Scientist: The target is a DUF2007 domain-containing protein from Prolixibacteraceae: MNKSDELVLVFTGTEVEIKYFRAELEASGIAAIVKDGFAQGLKAGFVSDTASAIDLFVLAADAGKAQEIINDLKNTE

The starting design is an 84-residue minibinder: MSVKEKKRAMLRIYSQFREEFESSSDEESRRNLKYLDDAASEVMAALIITGDSTEPLETLSRYADKIDDEIFREFEKEIAEILQ

In silico complex, binder last:
Amino acid sequence: MNKSDELVLVFTGTEVEIKYFRAELEASGIAAIVKDGFAQGLKAGFVSDTASAIDLFVLAADAGKAQEIINDLKNTE
Amino acid sequence: MSVKEKKRAMLRIYSQFREEFESSSDEESRRNLKYLDDAASEVMAALIITGDSTEPLETLSRYADKIDDEIFREFEKEIAEILQ
Repeated sequence: MNKSDELVLVFTGTEVEIKYFRAELEASGIAAIVKDGFAQGLKAGFVSDTASAIDLFVLAADAGKAQEIINDLKNTE
Repeated sequence: MSVKEKKRAMLRIYSQFREEFESSSDEESRRNLKYLDDAASEVMAALIITGDSTEPLETLSRYADKIDDEIFREFEKEIAEILQ
């Protein structure tokens, strides 16, 4: 079983949002990996503005907690 | 404000300004959007790394000095208020 070793997507957004959520997840002990989809779209030649297409991944074992943390941070006043 | 509260407020303000730029289709708005994204990214990074220090505000000022843009000036004003 390698389910806990797989990366799963937990958030997609701008670089600012990614830095924020990644830092909060890592402060909670969750390693987070960033994939930048903006550069891929630009190379394909049909990018208008995809700066909000950056993906944040965590290990599958951490996905539940990571999602909970992200949702809690989004529910601020 | 705590550092945690400053980060949340900054993200909220950034998102508001980003939405205003995204709703515009002209070329100047696209350039300003990228500049907003770059500036906000570096200020957020400074806030995360240094916490409650002068570095986030200094970073914001360096970006503001490079651009003569009314909308960015409004963004700078609101961010500076939460960083003080």

How does it sit?

Colleague: Binder helix 1 lays K7, L11, Y14 and R18 along the target from T14 to E24. Helix 2 adds A40, S41, M44 and I48, meeting target E15, V16, K19, Y20 and A23. Every structure and binding effect here is computed, not measured.

Scientist: Take Y14H/E22L. Binder Y14 hydrogen-bonds to target T14 and touches target V16, while binder E22 has no stable contact. Tell me if the pair compromises binding.

Colleague: Yes, predicted binding is severely compromised, with no reliable placement on the target. The shorter histidine may miss the tyrosine's partners, though either edit could contribute.

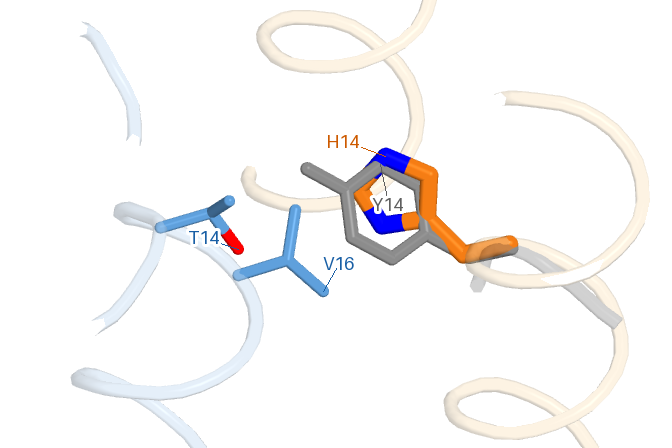
Y14H by target T14 and V16, overlaid on the earlier pose, with the old side chain gray, the new orange and target residues blue. In every panel, a dashed line is a polar contact in that particular model; only those that persist from model to model count as bonds in the text.

Scientist: Binder K7 touches target Y20 and forms a salt bridge with target E24; binder L11 lies against target V16, E17 and Y20. Is K7R/L11F an upgrade for binding?

Colleague: Yes, a predicted upgrade, and it becomes the incumbent, the design that edits now build on. R7 keeps target Y20 but loses the salt bridge, and F11 meets target E17, Y20 and F21. Aromatic packing plausibly helps, though neither edit is isolated.

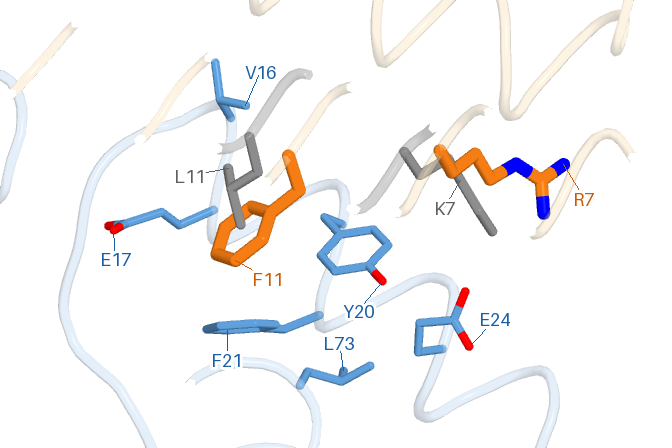
K7R/L11F among target V16, E17, Y20, F21 and E24.

Scientist: F11I/Y14W/S41Y/M44F replaces both those binder rings, plus S41, which hydrogen-bonds to target E15 and K19, and M44, which rests on target V16 and Y20. Is it worse at binding than the incumbent?

Colleague: Yes, far worse in the prediction, and no convincing complex forms. Three enlarged side chains may crowd the target helix.

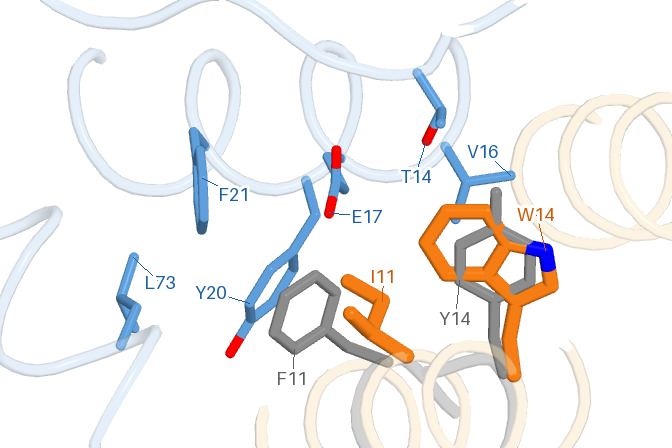
F11I/Y14W overlaid on the earlier pose, near target T14, V16, Y20 and F21.

Scientist: Binder R12 hydrogen-bonds to target T76. What does R12Y do to the strength of the complex?

Colleague: Nothing notable is predicted, so R12 stays. The tyrosine gives up those bonds and just grazes target E77, which suggests they contribute little.

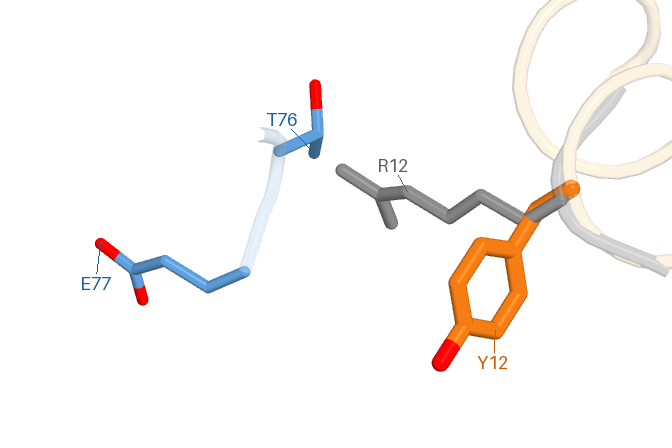
R12Y beside target T76 and E77.

Scientist: Binder K4 brushes target E24, and binder D37 skims target V16 and A51. Tell me if K4V/R7L/F11W/D37N, which also changes two neighbors of target Y20, compromises binding.

Colleague: Yes, modelled binding suffers badly, and the binder's position becomes uncertain. Tryptophan may be too large for the phenylalanine's site, but four edits obscure the cause.

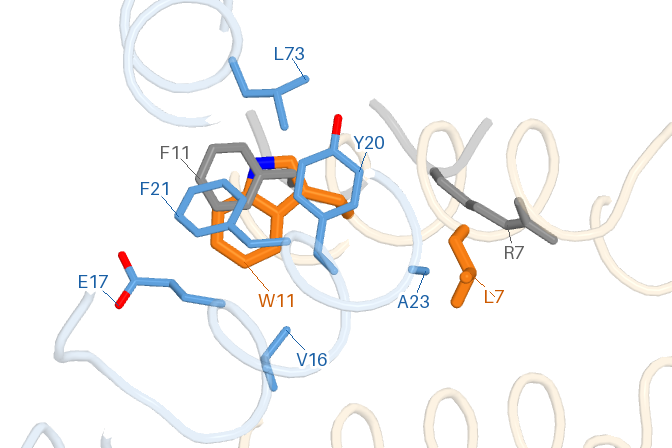
R7L/F11W near target E17, Y20, F21 and A23.

Scientist: Binder R8 lightly touches target Y20, and binder R18 joins Y14 against target T14. Is K4Q/R8A/Y14F/R18A an upgrade over the incumbent?

Colleague: No, it's a steep predicted downgrade, without a dependable pose. Phenylalanine lacks the tyrosine's hydroxyl and alanine lacks the arginine's reach, so the hold on target T14 may suffer twice.

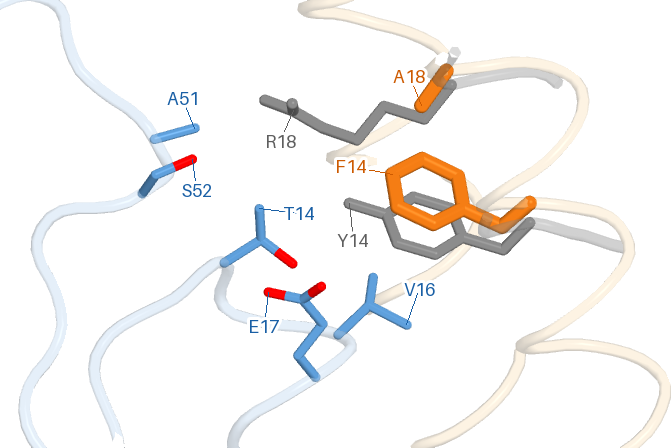
Y14F/R18A overlaid on the earlier pose, near target T14, V16 and E17.

Scientist: Binder I48 sits against target K19 and A23. Is the I48F design worse at binding?

Colleague: Yes, it's predicted to be worse. The ring keeps target A23 but trades target K19 for Y20, and binder M44 loses target V16. The extra bulk probably disturbs neighboring packing.

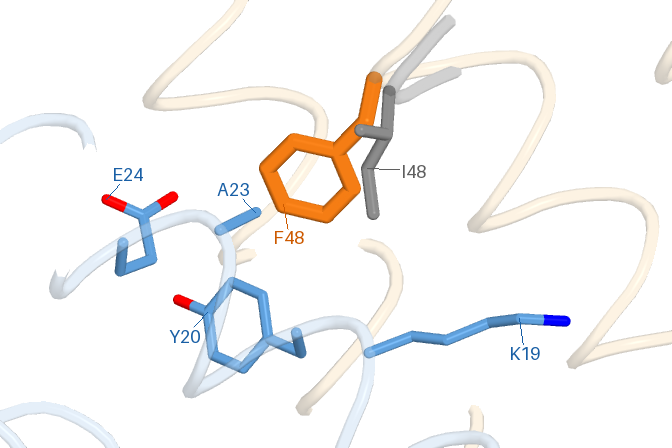
I48F with target K19, Y20, A23 and E24.

Scientist: Binder A45 leans on target K19, while D37 makes only glancing contacts. What does D37N/A45S do to the strength of the complex?

Colleague: It weakens the modelled complex. N37 has no lasting contact, S45 scarcely reaches target K19, and binder I48 shifts from target A23 to Y20. Binder S41 loses its hydrogen bonds, which may explain the decline.

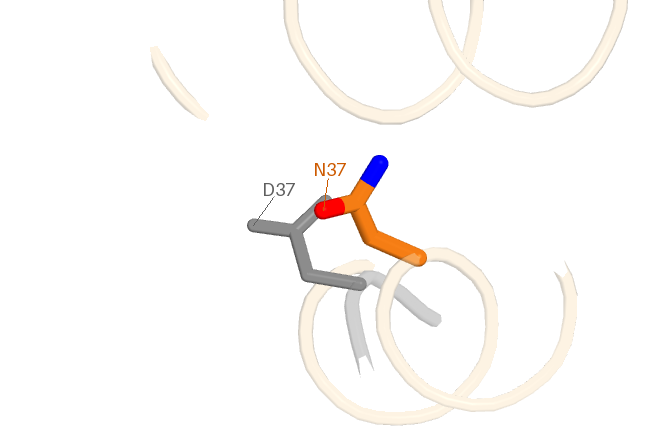
D37N, with the old binder overlaid on the new pose and no target residue close enough to draw.

Scientist: Y14I changes only the binder tyrosine that meets target T14 and V16. Tell me if it compromises binding.

Colleague: Yes, predicted binding falls sharply, leaving no trustworthy pose. Here the loss belongs to position 14 alone. A short, branched hydrophobe presumably cannot replace a ring that both packs and delivers a hydroxyl.

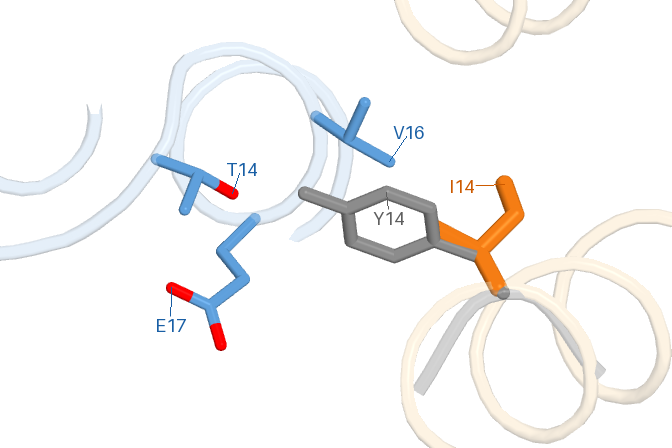
Y14I overlaid on the earlier pose, by target T14, V16 and E17.

Scientist: Binder R18 contacts target T14, and binder S41 bonds to target E15 and K19. Is R18Y/S41N an upgrade?

Colleague: No, a large computed downgrade, with the docking unresolved. Asparagine can hydrogen-bond but may be too long for the serine's space; the new tyrosine could equally be responsible.

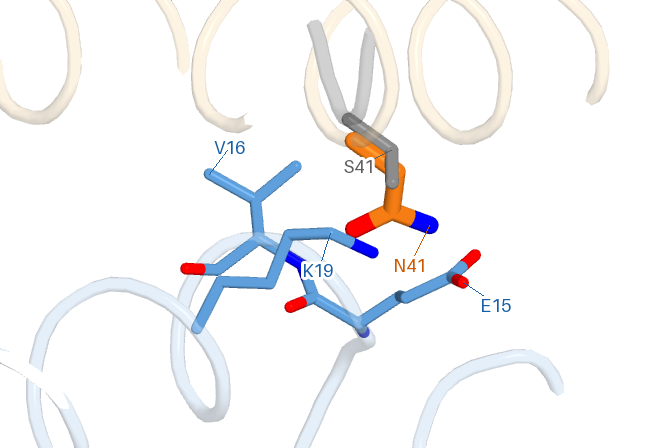
S41N overlaid on the earlier pose, by target E15, V16 and K19.

Scientist: R18K/M44Y alters that same arginine and the methionine lying across target V16 and Y20. Is this design worse at binding than the incumbent?

Colleague: Yes, it's expected to be much worse, and no clear binding mode emerges. Lysine preserves the charge, so I suspect the rigid ring replacing a flexible methionine, though the effects aren't separated.

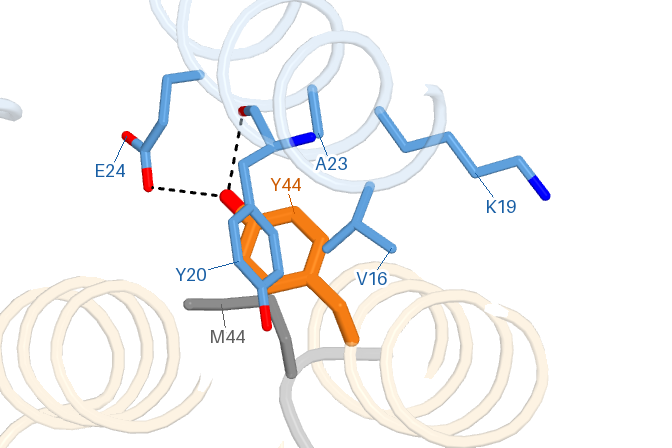
M44Y among target V16, K19, Y20 and A23.

Scientist: F11N/D37E/A45K/I48V changes the ring against target Y20 and F21, the peripheral aspartate, and two neighbors of target K19. What does it do to the complex?

Colleague: It greatly weakens predicted binding, and the interface is left undefined. Lost hydrophobic packing and a new positive charge beside target K19 are both plausible causes.

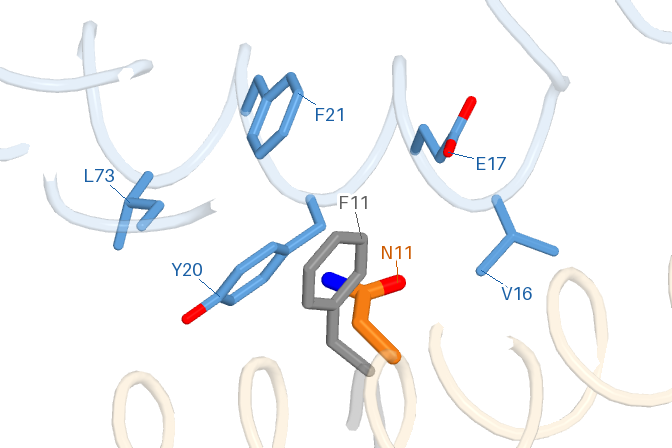
F11N overlaid on the earlier pose, near target E17, Y20 and F21.

Scientist: Binder R30 forms a salt bridge with target D49, while binder Y14, S41 and M44 engage the target between T14 and Y20. Tell me if Y14H/R30K/S41H/M44I compromises binding.

Colleague: Yes, heavily, according to the prediction, which finds no secure fit. Disturbing hydrogen bonds from both helices at once may be too much.

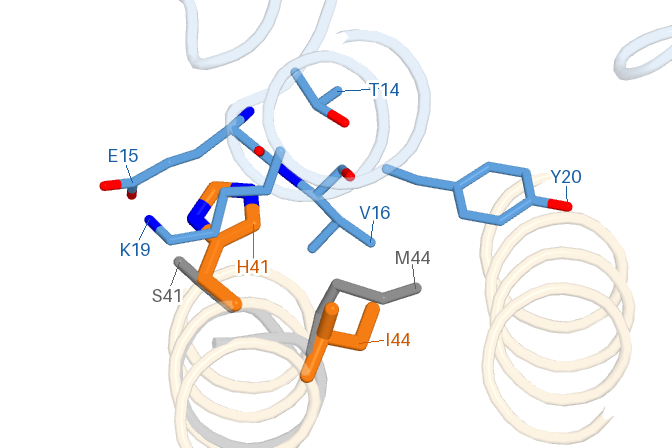
S41H/M44I overlaid on the earlier pose, near target E15, V16, K19 and Y20.

Scientist: R8K/F11M/R12E/Y14T replaces the arginines near target Y20 and T76, and the rings on target F21 and T14. Is it an upgrade?

Colleague: No, it's a major predicted downgrade, with no credible arrangement. Removing the tyrosine could suffice, judging by Y14I, although the other edits may add to it.

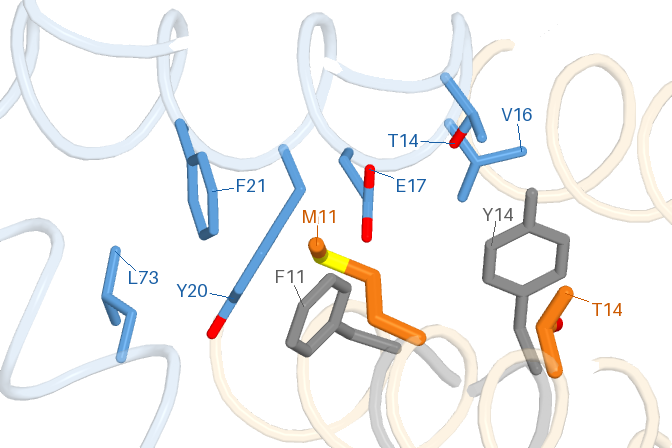
F11M/Y14T overlaid on the earlier pose, near target T14, V16, Y20 and F21.

Scientist: Binder D37 only skims target V16 and A51. Is the D37V design worse at binding?

Colleague: Yes, computed binding is worse. Valine finds no steady partner. Binder R8 gains a salt bridge to target D72 and binder I48 reaches target Y20, but binder S41 loses its hydrogen bonds and A45 leaves target K19. D37N/A45S loses those bonds too, so the aspartate may help position helix 2.

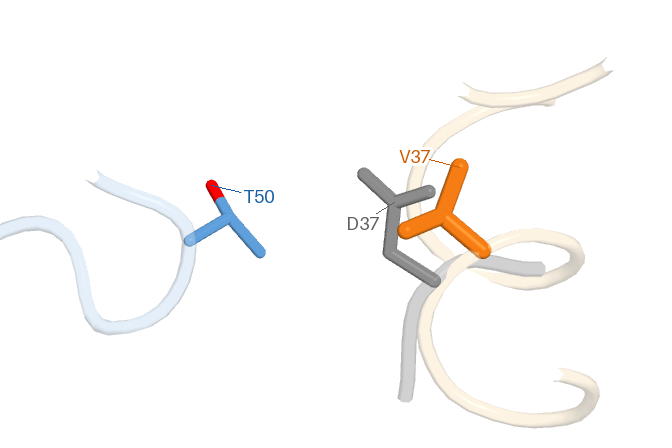
D37V near target T50, with the old binder overlaid on the new pose.

Scientist: Binder S29, in helix 2, has no consistent target contact. What does S29R do to the strength of the complex?

Colleague: It strengthens the predicted complex and joins K7R/L11F in the incumbent. The arginine has no consistent partner either, so its contacts don't explain the gain.

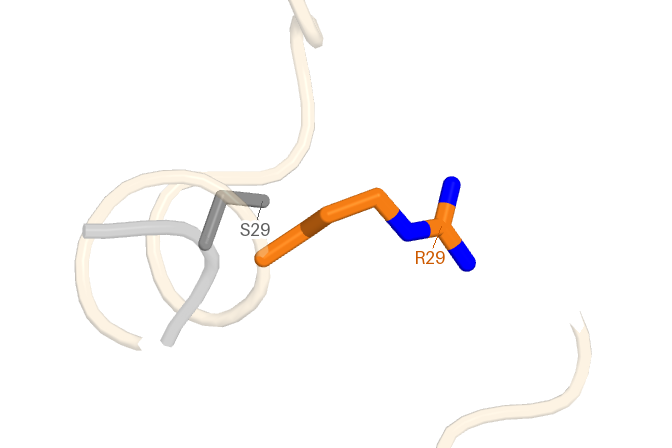
S29R, with no target residue close enough to draw.

Scientist: Binder R8 now bonds to the backbone of target D72 and touches target L73. Binder K4 still brushes target E24, and F11 and S41 keep their partners. Tell me if K4L/R8Y/F11E/S41T compromises binding.

Colleague: Yes, modelled binding drops drastically, and no pose is well supported. Glutamate would put a negative charge beside target E17 and two aromatic rings, one likely penalty among these edits.

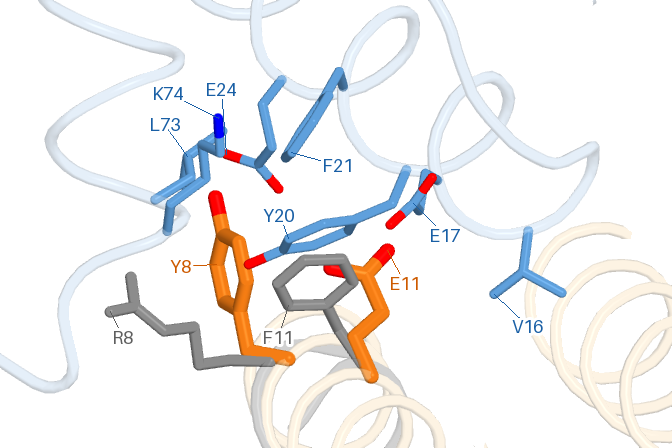
R8Y/F11E overlaid on the earlier pose, near target E17, Y20, F21 and L73.

Scientist: Binder K4 is near target E24, R7 rests on target Y20, R12 now simply lies against target T76, and binder S15 has no regular partner. Is K4R/R7Q/R12L/S15R an upgrade?

Colleague: Yes, a predicted upgrade, and the new incumbent. R4 forms a salt bridge with target E24, R15 hydrogen-bonds to the backbone of target K74, and Q7 and L12 preserve the packing. Binder R8 loses its bond to target D72 but settles against target Y20. The new arginines' reach may supply the gain, though no edit can be credited alone.

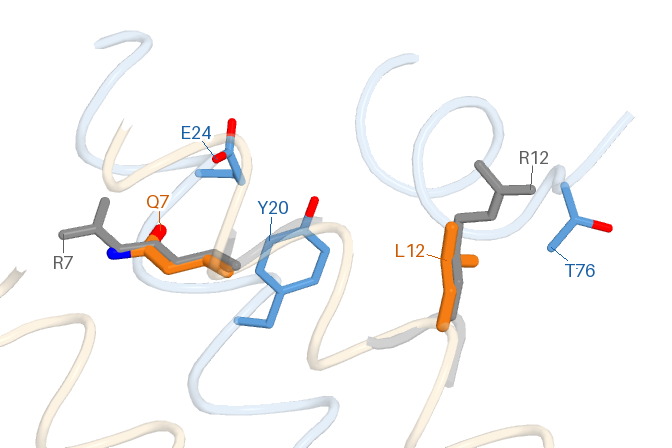
R7Q/R12L with target Y20, E24 and T76.

Scientist: Which design is best overall?

Colleague: That one, carrying K4R/K7Q/L11F/R12L/S15R/S29R. It is predicted to bind far better than the start, with a confidently modelled interface: MSVREKQRAMFLIYRQFREEFESSSDEERRRNLKYLDDAASEVMAALIITGDSTEPLETLSRYADKIDDEIFREFEKEIAEILQ

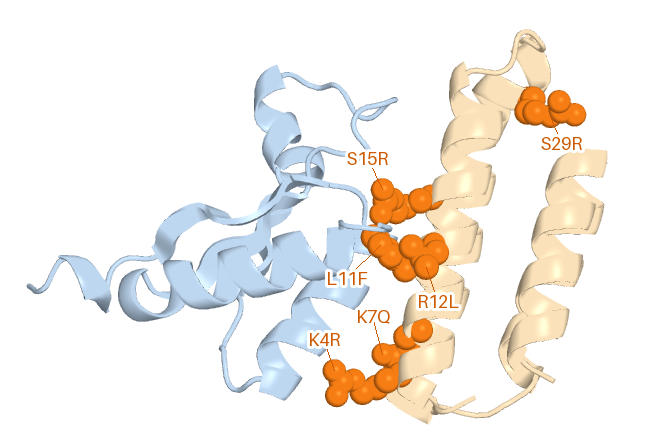
The final complex, with the target pale blue, the binder pale orange and side chains that differ from the start as orange spheres.

Scientist: So what does this target want from a binder?

Colleague: On helix 1, the predictions favor phenylalanine at 11 against target E17, Y20 and F21, and tyrosine at 14, bonding to target T14 and covering target V16, with binder R18 alongside. On helix 2, they favor a small hydrogen-bonding serine at 41 for target E15 and K19, and nonaromatic hydrophobes, M44, A45 and I48, along the target helix.

Around that core, the favored design has arginines at 4, 8 and 15 reaching target E24 and the target backbone from L73 to N75. Binder R29 and D37 are preferred despite little direct contact, while position 12 tolerates variety.

The predictions argue against replacing binder Y14 or D37, or putting a ring at 48. Larger residues at 41, rings at 44 and polar residues at 11 also look unfavorable, though that evidence comes only from combined edits.